The target is ribosome-binding factor A from Treponema pallidum.

Target sequence: MKQVSQLRVRKLGEHIRAEIAQLIMLGKIKDPRVSPFLSVNWVDVSGGMVCARVYVSSFMGKYKTKQGVQGLESAAGFIRSVLAKKLRLRQCPRLSFVYDESVRDGFSLSRKIDRLESGGVQTEHA

Starting minibinder sequence: SPEEIEEEIFEEVLEEMDEEDKEIVEKYREKYPDFSPEELMTILNNAHPKFFHYYVEFGERLEAQ

Predicted starting complex, target first:
Amino acid sequence: MKQVSQLRVRKLGEHIRAEIAQLIMLGKIKDPRVSPFLSVNWVDVSGGMVCARVYVSSFMGKYKTKQGVQGLESAAGFIRSVLAKKLRLRQCPRLSFVYDESVRDGFSLSRKIDRLESGGVQTEHA
Amino acid sequence: SPEEIEEEIFEEVLEEMDEEDKEIVEKYREKYPDFSPEELMTILNNAHPKFFHYYVEFGERLEAQ
Repeated sequence: MKQVSQLRVRKLGEHIRAEIAQLIMLGKIKDPRVSPFLSVNWVDVSGGMVCARVYVSSFMGKYKTKQGVQGLESAAGFIRSVLAKKLRLRQCPRLSFVYDESVRDGFSLSRKIDRLESGGVQTEHA
Repeated sequence: SPEEIEEEIFEEVLEEMDEEDKEIVEKYREKYPDFSPEELMTILNNAHPKFFHYYVEFGERLEAQ
């Protein structure tokens, strides 16, 4: 018999997602790489509630989104302290932030524009 | 223009929403009148997790253009 049910694990993931999304939207994370326009799509909590993987995407392109992921990783200690307090957790899972490529096709146009605007411009300009 | 295409796709996704979801979007459009469709969809997805499939659909349609 498992000590932690799948329902309890999934509900924790939903709560973690909501709290991190709120911190991002409200600008509470003081790393300049963390834009309020980063999206927290879902959170996958391990069966033992030891680790939580946080899936992040944005429409700002892969480079800026990966910078945002790095900023969130840098703020993980702060984020964990907020989570532990708000969710009344005795042991808050370790946080891992990853780029959510499930929306990759939706960002292709932004990525093409980014390449055209960076220093290596290949002209299609009129 | 890219902005006009983005707005057009946003309206297409809007047309697929039920009335409850459309009301949520309208409140956010009034609150954030200067947000682009991408910015608005992001805030909606963060605040309302049921919007994830609209967020994905919007992104997929942008790619298909």

All structures and effects on binding described here were predicted by computer, not measured in a laboratory.

## Mutant 1

Thr42→Ala + Asn45→Ala, both in binder helix 3, gave a large predicted loss against the starting design, the first incumbent. Thr42 had rested against target Phe37 and Ser39, while Asn45 had hydrogen-bonded to target Ser39 and Asn41. Alanine offers less surface and no polar group, which may be why the mutant could not be placed reliably.

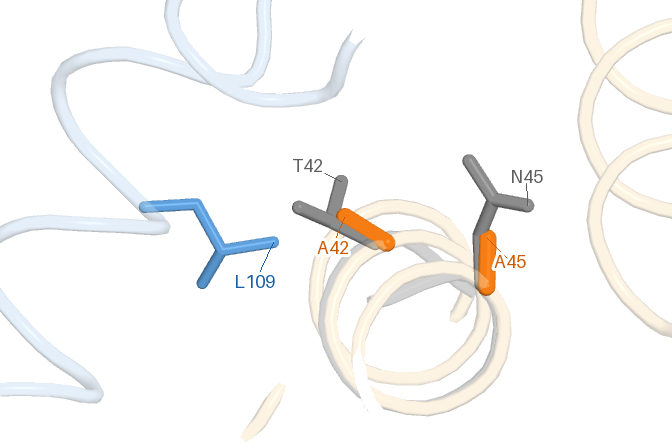
Thr42→Ala + Asn45→Ala with target Leu109, the old binder overlaid on the new pose (old side chains gray, new orange, target blue). In every panel, a dashed line is a polar contact in that particular model; some don't hold up in repeat predictions, and the text doesn't count them.

## Mutant 2

For Glu38→Trp + Glu63→Lys, the predicted effect was strongly negative. In helix 3, Glu38 had touched target Phe59, and tryptophan also reached target Phe37 and Met60. In helix 4, position 63 traded contact with target Gly106 for a salt bridge to target Asp105 and a hydrogen bond to the neighboring Arg104 backbone. Binder Ala47 left target Met25, but the otherwise richer contacts did not explain the loss.

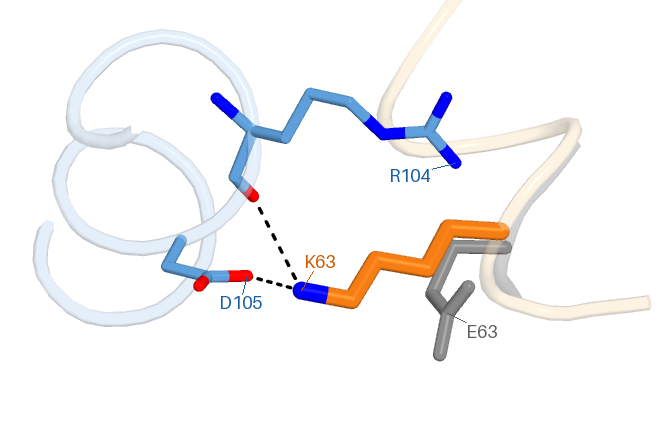
Glu63→Lys with target Arg104 and Asp105, the old binder overlaid on the new pose.

## Mutant 3

A large predicted loss followed Asn46→Glu + Glu63→Ser, and no dependable pose emerged. Asn46, in helix 3, had lain against target Ala21 and Met25 and hydrogen-bonded to the target backbone at Leu38 and Val40. Glutamate's longer, charged side chain lacks a hydrogen-bond donor and probably fitted poorly, though Ser63 may have contributed.

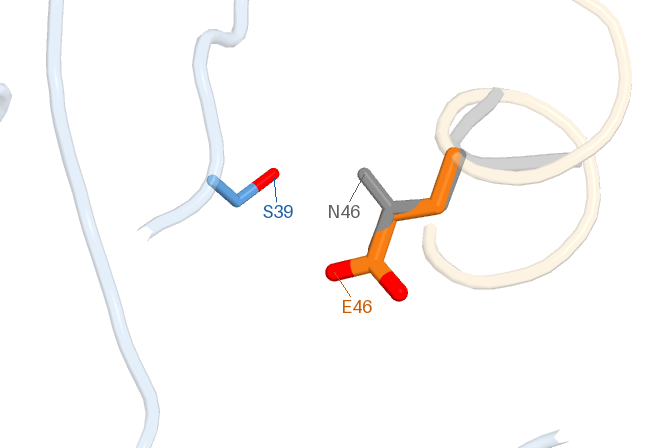
Overlay of Asn46→Glu, with target Ser39.

## Mutant 4

Phe52→Tyr, in helix 4, was predicted to be about neutral and was not kept. The ring stayed against target Asn41 and also met target Trp42, suggesting that the site had room for a hydroxyl but little use for it.

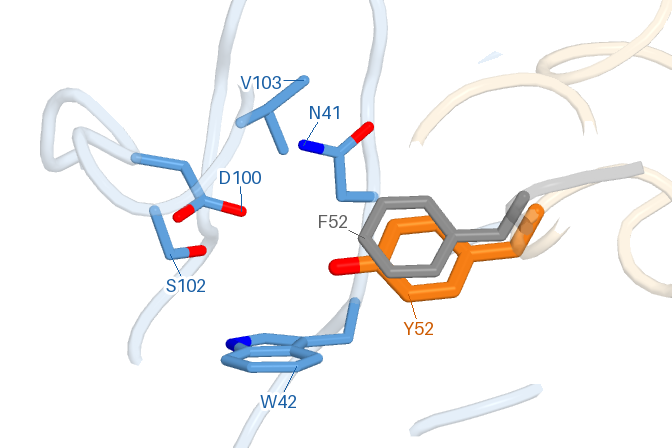
Phe52→Tyr with target Asn41, Trp42 and Val103.

## Mutant 5

Tyr55→Phe, also in helix 4, produced a large predicted loss. Tyr55 had nestled among target Ser39, Phe59 and Val103 and hydrogen-bonded to target Ser57. Removing just its hydroxyl left the binder's placement uncertain, so that bond was probably an anchor.

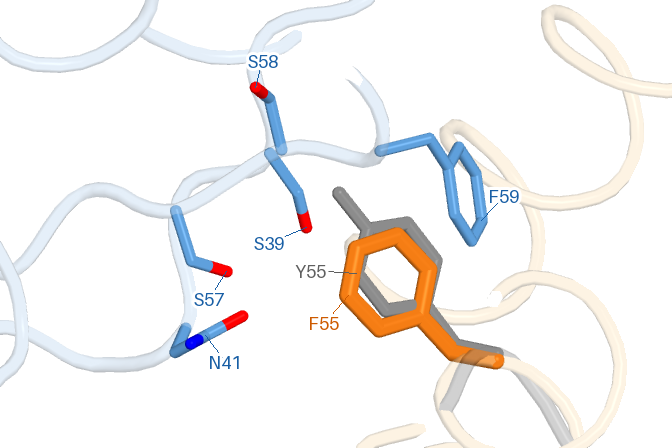
Overlay of Tyr55→Phe, with target Ser39, Ser57 and Phe59.

## Mutant 6

With Tyr55→Phe + Phe58→Val, the predicted effect was again strongly negative, and the pose unreliable. Valine replaced a helix 4 ring that had leaned on target Phe59, but the missing Tyr55 hydroxyl could alone account for the result.

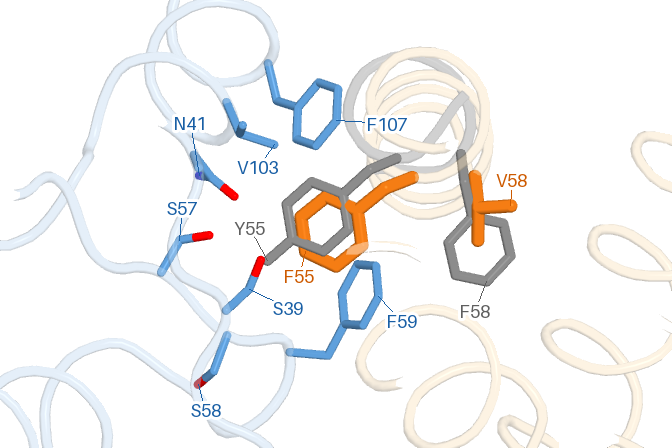
Tyr55→Phe + Phe58→Val with target Ser57 and Phe59.

## Mutant 7

Thr42→Tyr + Gly59→Arg brought a large predicted loss. Binder Thr42 had sat against target Phe37 and Ser39, and Gly59, in helix 4, had grazed target Phe59 and Gly106. No credible complex emerged, perhaps because one or both bulky replacements crowded the interface.

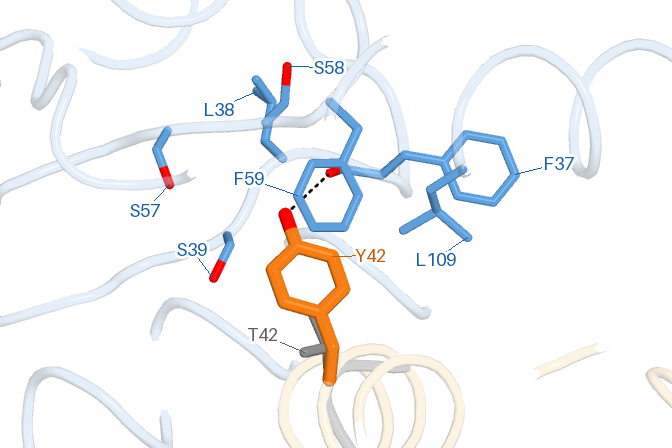
Overlay of Thr42→Tyr, with target Phe37, Ser39 and Phe59.

## Mutant 8

Glu8→Lys gave a slight predicted gain and replaced the starting design as the incumbent. This helix 1 position had no lasting target contact before or after the charge reversal. The pose shifted, but direct contacts offered no explanation.

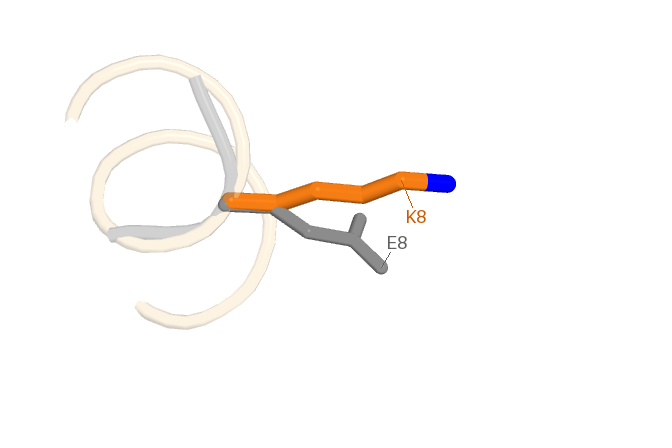
Overlay of Glu8→Lys, with no target residue near enough to draw.

## Mutant 9

Met41→Leu + Tyr55→Lys led to a large predicted loss and an uncertain pose. Met41, in helix 3, had only brushed target Phe59. The likelier cause was lysine, which lacks both the ring and the hydroxyl that binder Tyr55 had presented to the target.

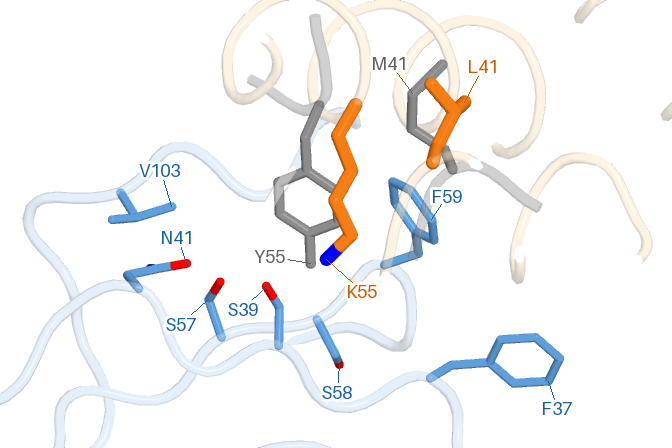
Met41→Leu + Tyr55→Lys with target Ser39, Ser57 and Phe59.

## Mutant 10

The predicted effect of Glu60→Arg was positive, and the edit was carried forward. In the incumbent, this helix 4 glutamate had formed a salt bridge with target Lys112, whereas arginine found no consistent partner. The contacts did not explain the gain, but the salt bridge was evidently dispensable.

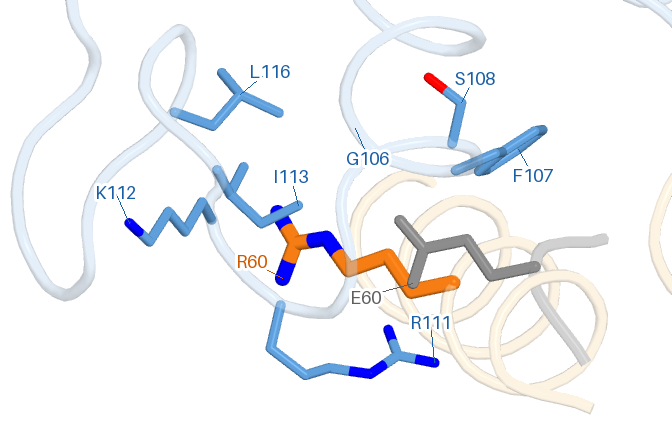
Glu60→Arg with target Phe107, Arg111 and Lys112.

## Mutant 11

Ala47→Trp + Gly59→Leu caused a large predicted loss. Ala47, in helix 3, had fitted against target Met25, while binder Gly59 had skimmed target Phe59. The mutant had no trustworthy pose, suggesting that at least one site lacked room for a large side chain.

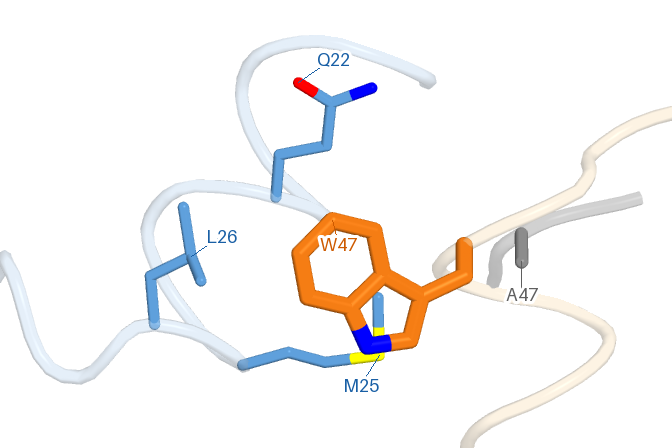
Ala47→Trp with target Gln22, Met25 and Leu26.

## Mutant 12

Glu38→Ser + Ala47→Ser yielded a slight predicted gain, and both edits entered the incumbent. Binder Ser38 kept the contact with target Phe59, while Ser47 touched target Met25 more lightly than alanine had. Small polar residues seemed acceptable at both sites, but neither edit could be credited alone.

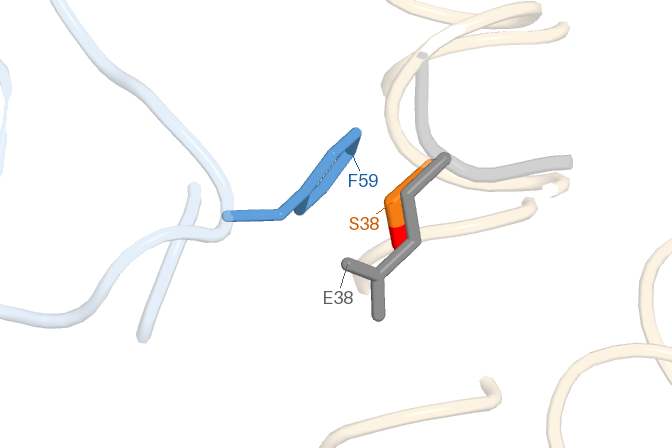
Glu38→Ser with target Phe59.

## Mutant 13

Ser38→Val had a negative predicted effect and was dropped. Valine still met target Phe59, but binder Thr42 lost its contact with target Ser39, as did binder Ile43 with target Phe37. The branched, nonpolar side chain may have nudged helix 3 out of position, outweighing new contacts made by binder Leu62 and Glu63.

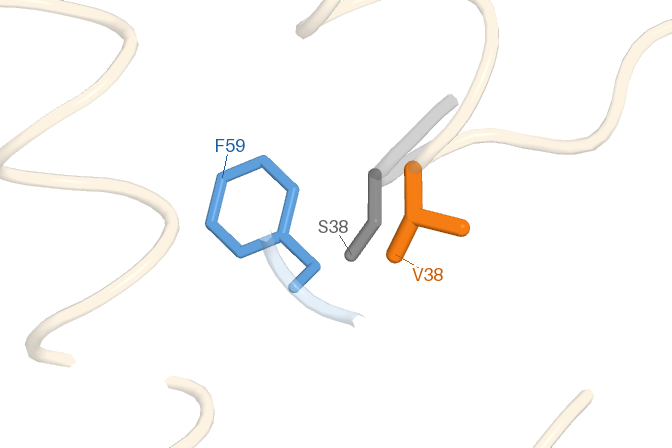
Ser38→Val with target Phe59.

## Mutant 14

Phe35→His + Ile43→Val delivered a predicted gain and became the incumbent. In the loop before helix 3, histidine lay against target Phe37 as phenylalanine had. Within that helix, valine retained isoleucine's contacts with target Met25 and Phe37. The smaller side chains may have fitted more comfortably, but unchanged partners left the cause unclear.

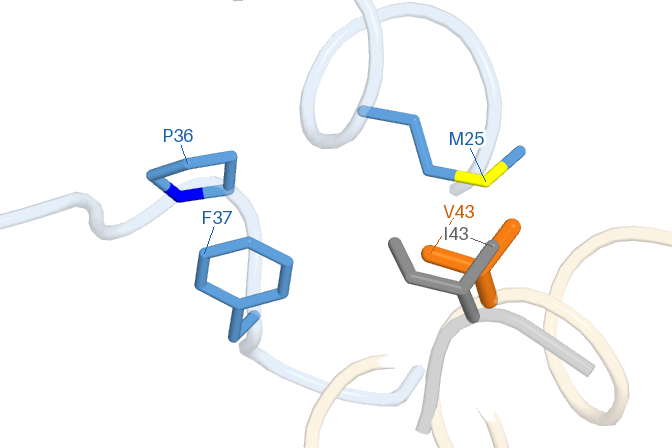
Ile43→Val with target Met25, Pro36 and Phe37.

## Mutant 15

For Asn46→Tyr, the predicted loss was large and the pose unresolved. A bulky ring presumably could not reproduce the compact amide's hydrogen bonds to the target backbone at Leu38 and Val40. Unlike the earlier mutant carrying Glu46, this one isolated the position's importance.

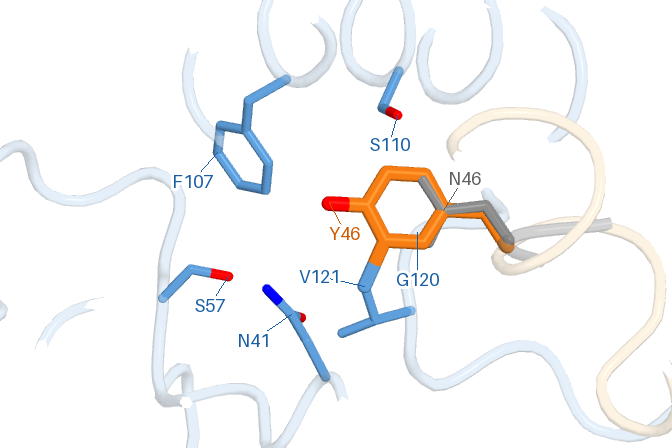
Overlay of Asn46→Tyr, with target Asn41, Ser57 and Phe107.

## Mutant 16

Lys22→Arg + His35→Tyr left predicted binding essentially unchanged, so the incumbent stood. Position 22, in helix 2, made no persistent target contact either way. Binder Tyr35 met target Phe37, as the earlier rings had, and contacts gained and lost elsewhere apparently balanced out.

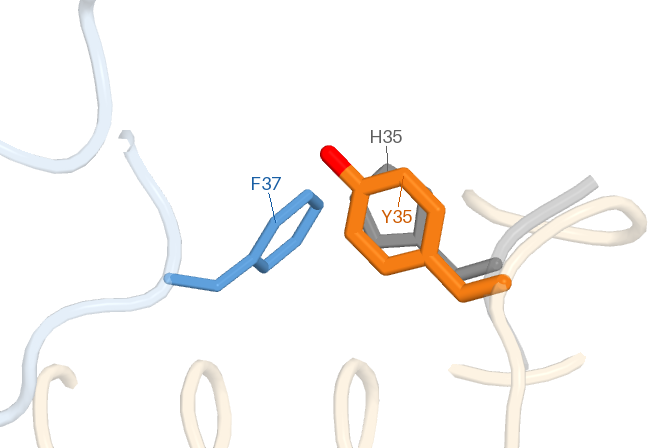
His35→Tyr with target Phe37.

## What the predictions favor

The best design was mutant 14, carrying Glu8→Lys + Phe35→His + Glu38→Ser + Ile43→Val + Ala47→Ser + Glu60→Arg. It showed a large predicted gain over the start and a confidently modelled interface.

Final sequence: SPEEIEEKIFEEVLEEMDEEDKEIVEKYREKYPDHSPSELMTVLNNSHPKFFHYYVEFGRRLEAQ

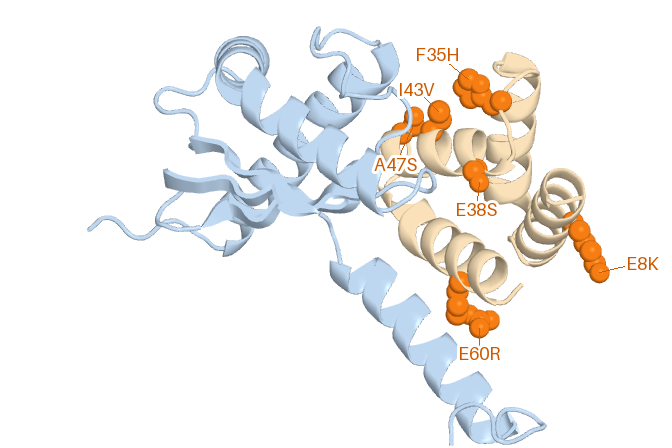
The final complex, with the target pale blue, the binder pale orange and side chains that differ from the start as orange spheres.

The predictions favor a binder that makes precise hydrogen bonds in and beside the target's strands. That calls for asparagine at binder position 46, facing the target backbone at Leu38 and Val40, and tyrosine at position 55, reaching target Ser57. Binder Thr42 and Asn45, beside target Ser39 and Asn41, also appear worth preserving, although neither was edited alone.

Around this polar center, the favored packing uses a ring at binder position 35 against target Phe37, a modest aliphatic residue at 43 against target Met25 and Phe37, and phenylalanine or tyrosine at 52 against target Asn41. Target Phe59 is covered by binder Met41, Tyr55, Phe58 and, preferably, a small polar residue at 38. Arginine is favored over glutamate at binder position 60. In the final model it rested on target Phe107, while binder Glu63 paired with target Arg111.

The predictions argue against replacing binder Asn46 or Tyr55, against hydrophobic residues at 38 and, more tentatively because those edits came in pairs, against bulk at 42, 47 or 59. They favor keeping the hydrogen-bonded center intact over simply adding contacts.